The starting design is a nanobody directed at a DUF4783 domain-containing protein from Cytophagales.

Target sequence: MFKIKHLFYGLVLFFAASNAIAQNGAALNNIQEAIKIGSSRELAKYLSNNVEINFDNESAIYSQNQAEFVLKEFFMKYPPRDFQVSHQGSSSKGQLRYAIGKYICEDTSFVVLIRMKNIDGEYIVINLTFNKE

Starting nanobody: QVQLQESGGGLVQAGGSLRLSCAASERTFSTYNIGWFRQAPGREREFLAQIDARDGDTYYAESVKDRTTISRDNAKNTVYLEMNNLNADDTGIYFCAAGRGFLLTFNEGNRYWGQGTQVTVSS

Here is the predicted structure of the unmutated complex.
Amino acid sequence: MFKIKHLFYGLVLFFAASNAIAQNGAALNNIQEAIKIGSSRELAKYLSNNVEINFDNESAIYSQNQAEFVLKEFFMKYPPRDFQVSHQGSSSKGQLRYAIGKYICEDTSFVVLIRMKNIDGEYIVINLTFNKE
Amino acid sequence: QVQLQESGGGLVQAGGSLRLSCAASERTFSTYNIGWFRQAPGREREFLAQIDARDGDTYYAESVKDRTTISRDNAKNTVYLEMNNLNADDTGIYFCAAGRGFLLTFNEGNRYWGQGTQVTVSS
């Protein structure tokens, strides 16, 4: 019991420091994983309620719930075999970030743009663009 | 027709800095996002930075953000790229690019390219 309590305090301290440093990277990692497994439910957790989604030059703005539905349809039509972020960047002040990755399906692939904005200390996806290769 | 003229390339010592210029027409400068790419031998063009026409916001590839600055001079219709702490991996042809899409690196619509300027980093 004593060893578990000391281990718990040490773990909390490490989690606090890691959490502050990795908050930005954790969001992108979770978004990447949600896309990789084709989970519209998990992906929707990171979406703005005014998210722009573009499928091969057909763009619209969705609520978070609408985005979950259209992303589910996309993932069912194009089940991902893999998704890997290959490139990322940010605005000079870090308010905006983007990531570009390759979405690989059975017979086709997409280049995917993920654009995020820092809103109240959290990165929220404001645009997803899927361009078929 | 969109015309872009790069200048400022050449031989640079390792640890040194580069400052490249991209001169554009007034119409190009006010209409298009303008940015910089580079191409090392045998590799694909790599996005470095861009500056947006409308609001002058700047965007950087994460790999070079710490040592790179993009800026513009509205009176000269010129966009500048500065990069510090150069090394051999920075050797390549540097291209100015213009386009209307949000991000030049995502290939949203037509992009227009300059002829490129060679930068060689000796060690």
């Amino acid at each position: 019991m004593f060893k578990i309590k000391h281990l718990f305090y040490g773990l909390v301290l490490f989690f606090a420091a890691s959490n502050a440093i990795a908050q930005n990277g954790a969001a992108l990692n979770n978004i990447q994983e949600a896309i990789k497994i084709g989970s519209s439910r998990e992906l929707a957790k990171y979406l703005s309620n005014n998210v722009e989604i573009n499928f091969d030059n057909e763009s619209a703005i969705y609520s978070q719930n609408q985005a979950e539905f259209v992303l589910k349809e996309f993932f069912m039509k194009y089940p991902p075999r893999d998704f890997q972020v290959s490139h990322q960047g940010s605005s000079s002040k870090g308010q905006l970030r983007y990531a570009i990755g390759k979405y690989i399906c059975e017979d086709t692939s997409f280049v995917v743009l993920i654009r995020m904005k820092n809103i109240d200390g959290e990165y929220i996806v404001i645009n997803l663009t899927f361009n078929k290769e | 027709q969109v015309q872009l003229q790069e200048s400022g390339g050449g031989l640079v010592q390792a640890g040194g800095s580069l400052r490249l210029s991209c001169a554009a027409s007034e119409r190009t400068f006010s209409t298009y996002n303008i940015g910089w790419f580079r191409q090392a031998p045998g590799r694909e063009r790599e996005f470095l930075a861009q500056i947006d026409a409308r609001d002058g916001d700047t965007y950087y590839a994460e790999s070079v953000k710490d040592r790179t600055t993009i800026s513009r001079d509205n009176a000269k219709n010129t966009v500048y790229l500065e990069m510090n702490n150069l090394n051999a991996d920075d050797t390549g042809i540097y291209f100015c690019a213009a386009g209307r899409g949000f991000l030049l690196t995502f290939n949203e619509g037509n992009r227009y390219w300059g002829q490129g300027t060679q930068v060689t980093v000796s060690s």

Residues are numbered sequentially along each chain, with no antibody numbering scheme. All structures and binding effects here are computational estimates, and only experiments could confirm them.

The nanobody sits against a group of target strands. Its CDR2 and nearby framework follow the edge of this site, where binder Thr58, Tyr60 and Glu62 form backbone hydrogen bonds with target Ser92, Ser90 and Gln88, respectively. Binder Lys65 also bonds to Ser90, while binder Tyr59 rests against target Ser91 and Leu96.

CDR3 covers the face of the strands. Binder Phe102 meets target Arg115, binder Leu103 meets target Tyr98, and binder Phe106 spreads across target Ile100, Val111, Val112, Leu113, Thr129 and Asn131.

## Variant 1: T105V

Q: What does T105V, in CDR3, do to the starting design?

A: Predicted affinity is higher. Binder Thr105 only grazes target His87, Tyr98 and Ile100, whereas valine settles against them. The two side chains have nearly the same shape, but valine carries a methyl in place of the hydroxyl, which probably suits the neighbouring rings and isoleucine better. This variant becomes the running best.

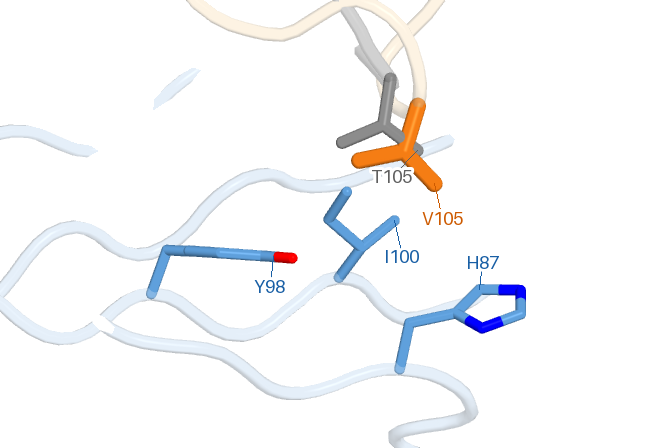
T105V beside target His87, Tyr98 and Ile100, with the old side chain in gray, the new one in orange and target residues in blue. Dashes in these pictures mark polar contacts in a single prediction; the discussion ignores those that don't recur across predictions.

## Variant 2: T28I

Q: How does T28I, which puts a nonpolar side chain into CDR1, compare with the running best?

A: It ranks much lower. Neither threonine nor isoleucine at binder position 28 keeps any lasting contact with the target, so the contacts do not explain the drop. An effect on the shape of the loop is possible but unproven. Thr28 stays.

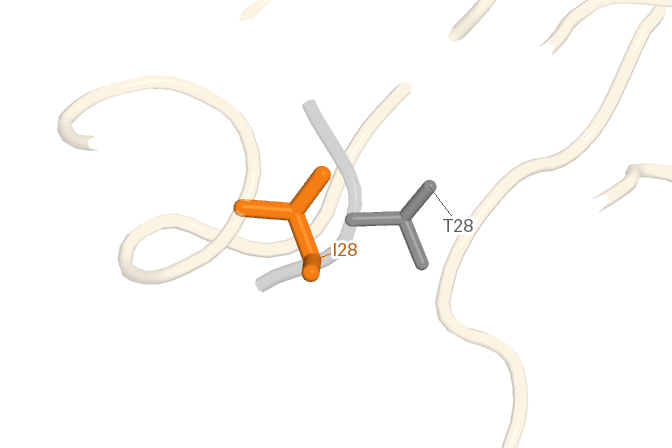
T28I, with no target residue near enough to be drawn.

## Variant 3: D55E/L103V

Q: What happens with D55E/L103V, which lengthens an acid in CDR2 and shortens a nonpolar side chain in CDR3?

A: Predicted binding is reduced. Binder Asp55 brushes target Lys93 and binder Leu103 lies against target Tyr98, but neither replacement holds a steady contact. Binder Glu62 gains a hydrogen bond to target Ser90, which does not make up the difference. Valine may be too short to reach Tyr98, though the paired mutations leave the cause open. Neither is kept.

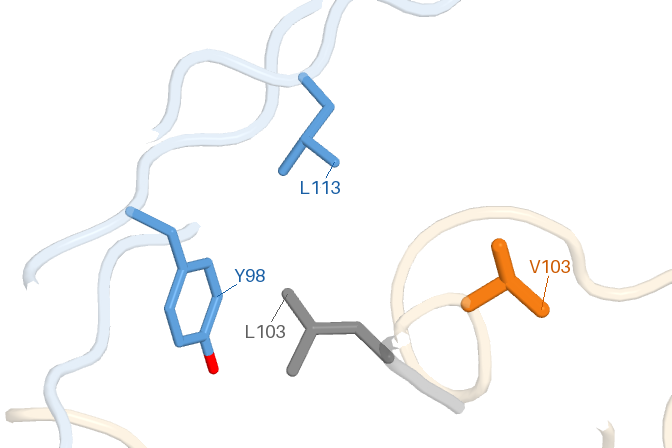
L103V, shown with target Tyr98 and Leu113.

## Variant 4: Y59K

Q: How does the design respond to Y59K, a positive charge in place of a CDR2 aromatic ring?

A: The predicted effect is strongly negative. In the running best, binder Tyr59 leans on target Ser91. With lysine, the nanobody can no longer be placed reliably on the target, so there are no new contacts to interpret. A charge may be costly where it would be partly shielded from water. Tyr59 is retained.

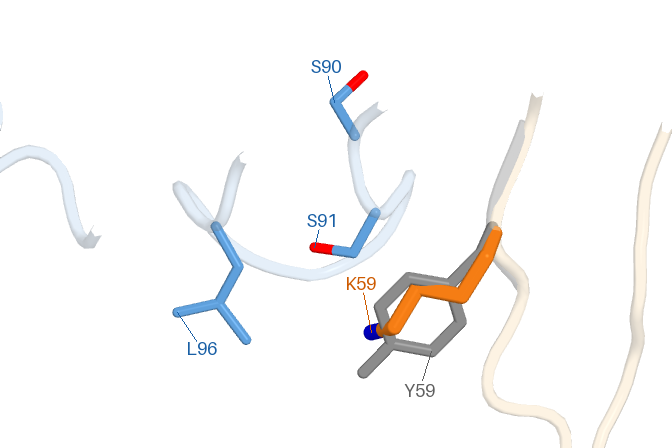
Y59K near target Ser90, Ser91 and Leu96, with the variant laid onto the earlier design's pose.

## Variant 5: Y59E

Q: And what of Y59E, the opposite charge at the same position?

A: Predicted affinity is again much lower. Glutamate replaces the ring that touches target Ser91, and the modelled binding arrangement becomes uncertain. Since both signs fare poorly, the likelier problem is charge itself, or the loss of nonpolar surface. The running best is unchanged.

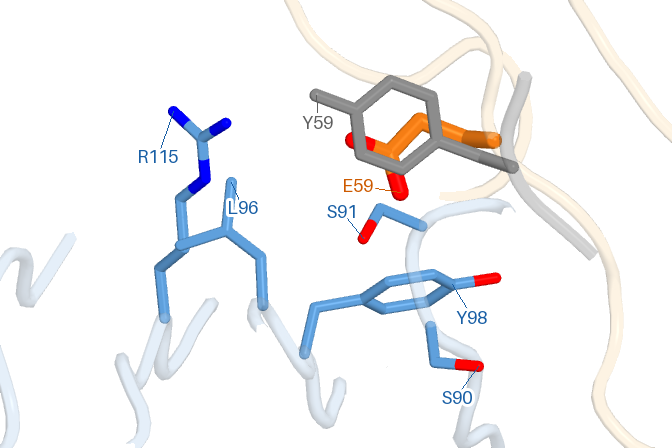
Y59E, shown with target Ser90, Ser91, Leu96, Tyr98 and Arg115.

## Variant 6: F102N/F106V

Q: What follows from F102N/F106V, which replaces two CDR3 rings with smaller side chains?

A: The variant ranks far lower. In the running best, binder Phe102 touches target Leu113 and Arg115, while binder Phe106 covers the patch around target Ile100, Val111 and Leu113. With asparagine and valine, no dependable pose emerges. Losing so much nonpolar surface is a plausible cause, but the share of each mutation is unknown. Both are discarded.

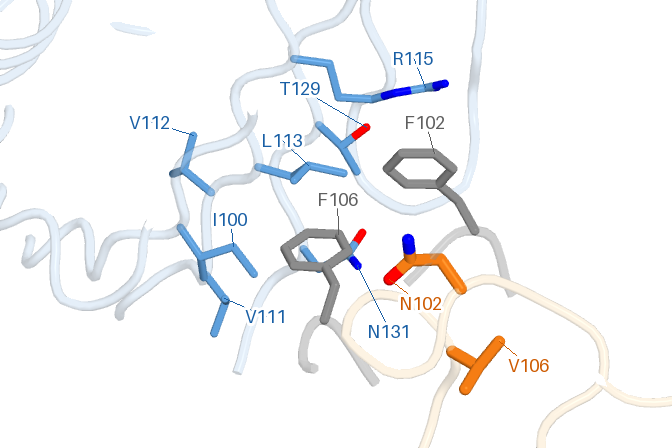
F102N/F106V laid onto the earlier design's pose, with target Ile100, Val111, Val112, Leu113, Arg115, Thr129 and Asn131.

## Variant 7: F106W

Q: Where does F106W, a larger ring system in CDR3, leave the design?

A: Predicted binding is improved. Like phenylalanine, binder Trp106 lies across target Ile100, Val111, Val112, Leu113 and Thr129. Its contact with target Asn131 lapses, as does that between binder Phe102 and target Leu113. The gain therefore does not come from new partners; more likely, the broad indole covers the same largely nonpolar patch more fully. Trp106 joins Val105 in the running best.

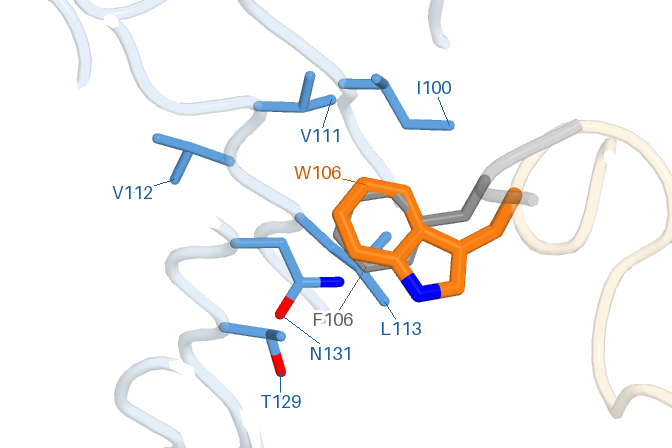
F106W against target Ile100, Val111, Val112, Leu113, Thr129 and Asn131.

## Variant 8: Y59R

Q: Arginine has a flat charged group that can stack like a ring, so how does Y59R fare?

A: Predicted binding is sharply reduced. Binder Tyr59 still rests on target Ser91 in the running best, and replacing it with arginine leaves the pose unresolved. Flatness apparently does not offset the charge, in keeping with the lysine and glutamate results. The mutation is dropped.

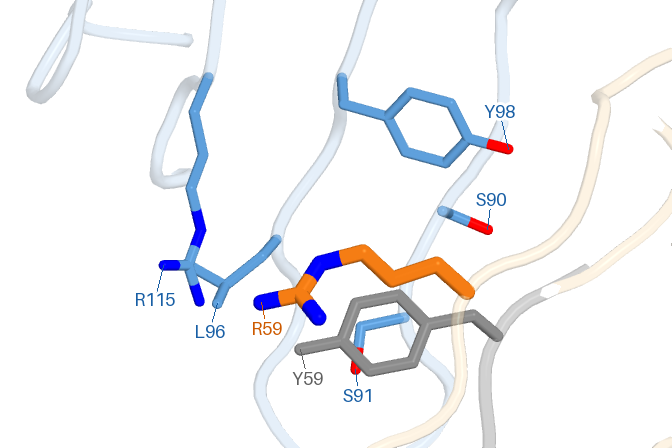
Y59R, shown with target Ser90, Ser91, Leu96, Tyr98 and Arg115.

## Variant 9: Y59M

Q: What does Y59M, a flexible and uncharged side chain, do at this position?

A: It ranks higher. Where tyrosine touches target Ser91, binder Met59 fits against target Ser90 and Tyr98. The surroundings adjust too: binder Phe47 now meets target Tyr98, binder Glu62 hydrogen-bonds to target Ser90, and binder Lys65 bonds to the backbone of target Ser91. Binder Asp57 loses touch with target Lys93.

Position 59 thus needs no ring. Methionine probably supplies nonpolar surface while letting the neighbouring framework sit more snugly. Met59 is carried forward.

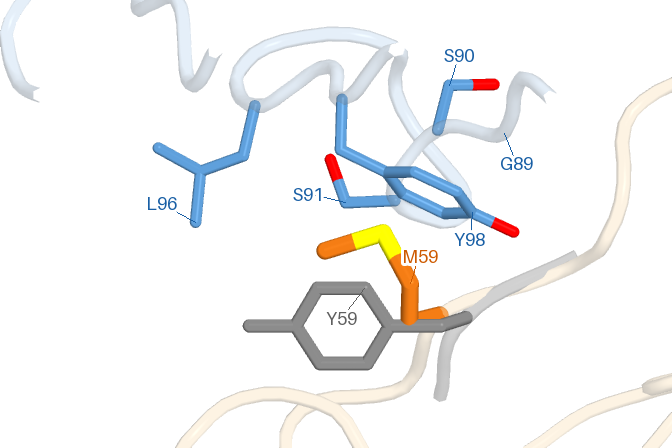
Y59M among target Gly89, Ser90, Ser91, Leu96 and Tyr98.

## Variant 10: M59Q/W106L

Q: What is the effect of M59Q/W106L, a polar amide in CDR2 together with an aliphatic side chain in CDR3?

A: Predicted affinity is far lower. The mutations replace binder Met59, beside target Ser90 and Tyr98, and binder Trp106, on the patch around target Ile100. The resulting complex is too uncertain to assign contacts. Glutamine may be too polar or leucine too small, and this variant cannot separate those possibilities. Met59 and Trp106 remain.

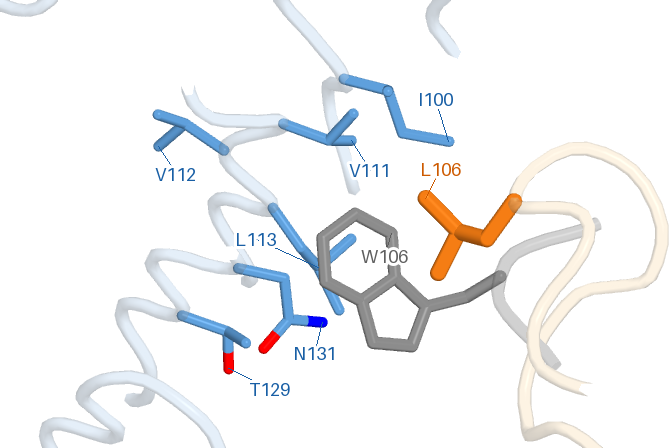
W106L, shown with target Ile100, Val111, Val112, Leu113, Thr129 and Asn131.

## Variant 11: W106M

Q: How does methionine do in CDR3, as the single mutation W106M?

A: The predicted effect is strongly negative. Binder Met106 keeps target Ile100 and Val111 but gives up Val112, Leu113 and Thr129, which tryptophan reaches. Binder Phe47 also parts from target Tyr98. Being nonpolar seems insufficient here, since a narrow chain cannot span the patch as a ring does. Tryptophan stays.

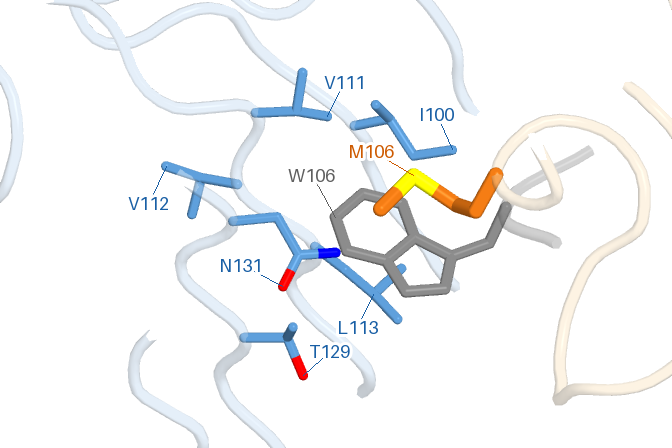
W106M beside target Ile100, Val111, Val112, Leu113, Thr129 and Asn131.

## Variant 12: W106D

Q: What happens when W106D puts a short acid there?

A: Predicted binding is greatly reduced. Binder Asp106 makes no stable contact, abandoning the patch that tryptophan covers. Binder Val105 loses target Tyr98, and the hydrogen bonds from binder Glu62 to target Ser90 and from binder Lys65 to the target Ser91 backbone disappear.

Binder Asp57 picks up target Lys93, and binder Phe102 picks up target Tyr98 and Leu113, but these do not compensate. A small charged group appears to suit this surface poorly, and the widespread changes suggest that position 106 helps seat the whole nanobody. The variant is set aside.

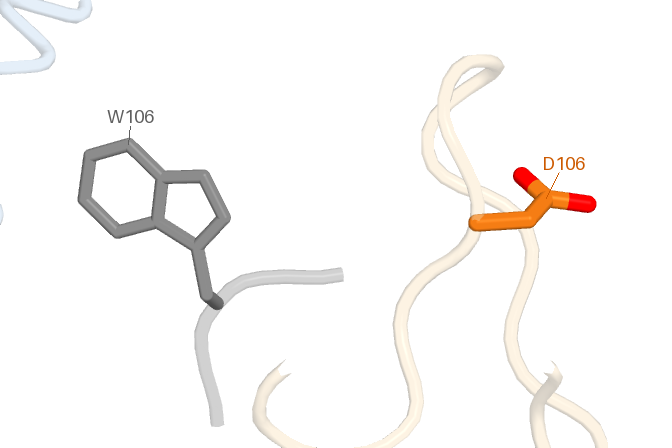
W106D, with the old binder laid onto the new pose and no target residue close enough to be drawn.

## Variant 13: T58A/F102L

Q: How does T58A/F102L, which trims one side chain in CDR2 and another in CDR3, compare?

A: Predicted affinity is higher. In the running best, binder Thr58 only skims target Ser91 and Ser92, whereas Ala58 forms a backbone hydrogen bond with Ser92, a link also present in the starting design. Binder Leu102 preserves phenylalanine's contact with target Arg115, and neighbouring Leu103 now also reaches target Leu113 and Arg115.

The smaller side chains may let both loops settle closer, although neither mutation can be credited alone. Both enter the running best.

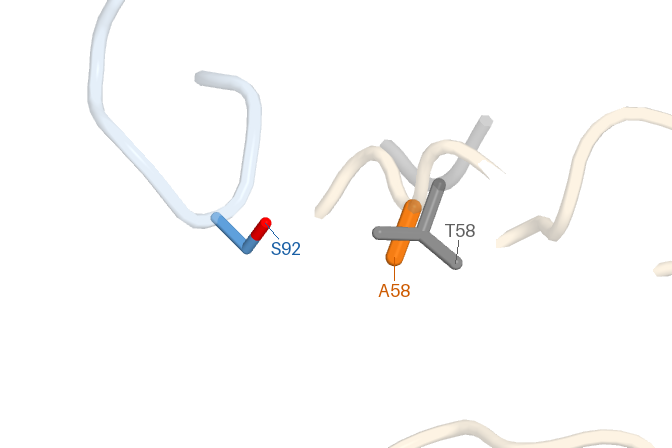
T58A next to target Ser92.

## Variant 14: L103K

Q: What does L103K, a positive charge in CDR3, do to this design?

A: It ranks much lower. Binder Leu103 nestles among target Tyr98, Leu113 and Arg115, and with lysine the prediction yields no trustworthy placement. The new charge would sit beside nonpolar surface and a positive arginine, both probably unfavorable. Leu103 is kept.

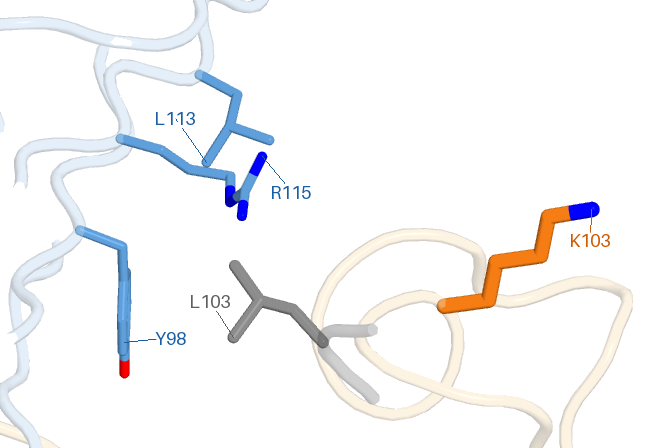
L103K near target Tyr98, Leu113 and Arg115, with the variant laid onto the earlier design's pose.

## Variant 15: W106Y

Q: How does W106Y, an aromatic ring bearing a hydroxyl, measure up?

A: Predicted binding is reduced. Binder Tyr106 retains target Ile100, Val111, Leu113 and Thr129 but loses Val112. It adds hydrogen bonds to the target Val111 backbone and to Asn131, yet these may do little more than replace bonds to water. The drop is smaller than with methionine or aspartate, consistent with a patch that rewards broad aromatic coverage. Trp106 remains.

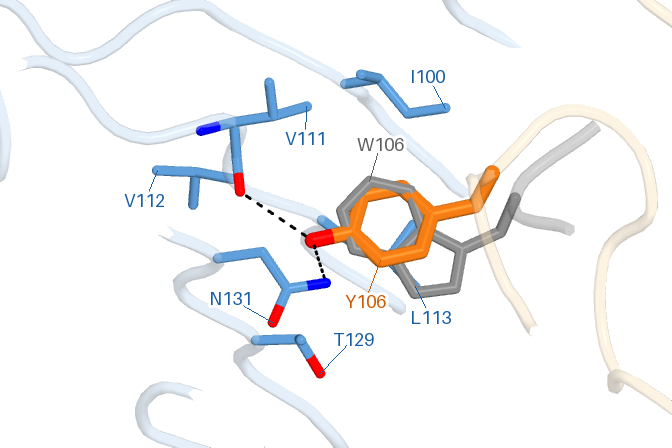
W106Y against target Ile100, Val111, Val112, Leu113, Thr129 and Asn131.

## Variant 16: E108D

Q: What comes of E108D, which shortens a CDR3 acid by one carbon?

A: Predicted binding is essentially unchanged. Binder Glu108 makes only glancing contact with target Leu113, and aspartate has no persistent contact. The charge is preserved and little is lost, which probably explains the indifference. Glu108 stays.

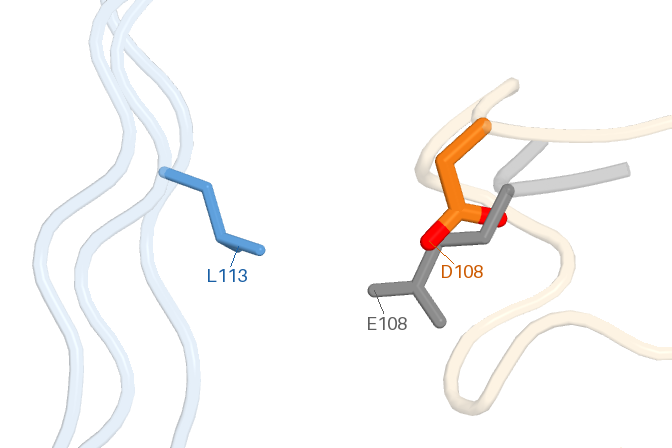
E108D near target Leu113.

## What the target favors

The best design overall is variant 13, carrying T58A/Y59M/F102L/T105V/F106W. It ranks far higher than the start, and its interface is predicted with confidence.

Final nanobody: QVQLQESGGGLVQAGGSLRLSCAASERTFSTYNIGWFRQAPGREREFLAQIDARDGDAMYAESVKDRTTISRDNAKNTVYLEMNNLNADDTGIYFCAAGRGLLLVWNEGNRYWGQGTQVTVSS

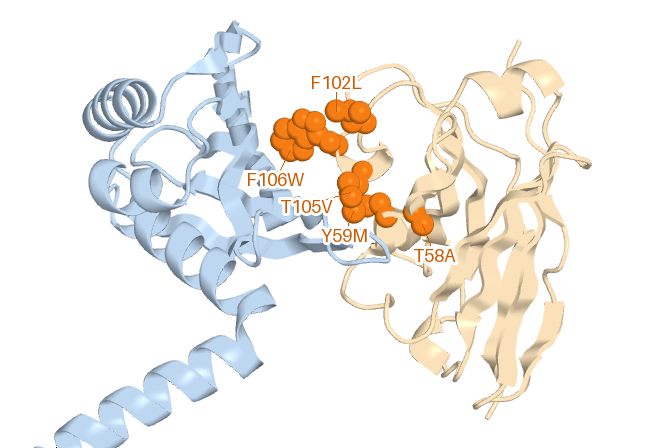
The whole final complex, with the target in pale blue, the binder in pale orange and the side chains that differ from the start as orange spheres.

The predictions favor a broad aromatic at binder position 106, with tryptophan the best tried, covering target Ile100, Val111, Val112, Leu113 and Thr129. Around it they favor nonpolar side chains: Val105 against target Tyr98 and Ile100, and Leu103 against target Tyr98, Leu113 and Arg115. Binder Leu102 also meets Arg115, though its benefit is seen only together with Ala58.

Along the edge, they favor an uncharged, largely nonpolar residue at binder position 59, preferably methionine, which touches target Ser90 and Ser91 and shares Tyr98 with binder Phe47. The backbones of binder Ala58, Tyr60 and Glu62 pair with target Ser92, Ser90 and Gln88, supported by further hydrogen bonds from Glu62 and Lys65.

The predictions argue against either charge at binder position 59, lysine at 103, small or nonaromatic side chains at 106, and trading that tryptophan's coverage for hydrogen bonds. They also disfavor isoleucine at 28, even though that position lies outside the interface.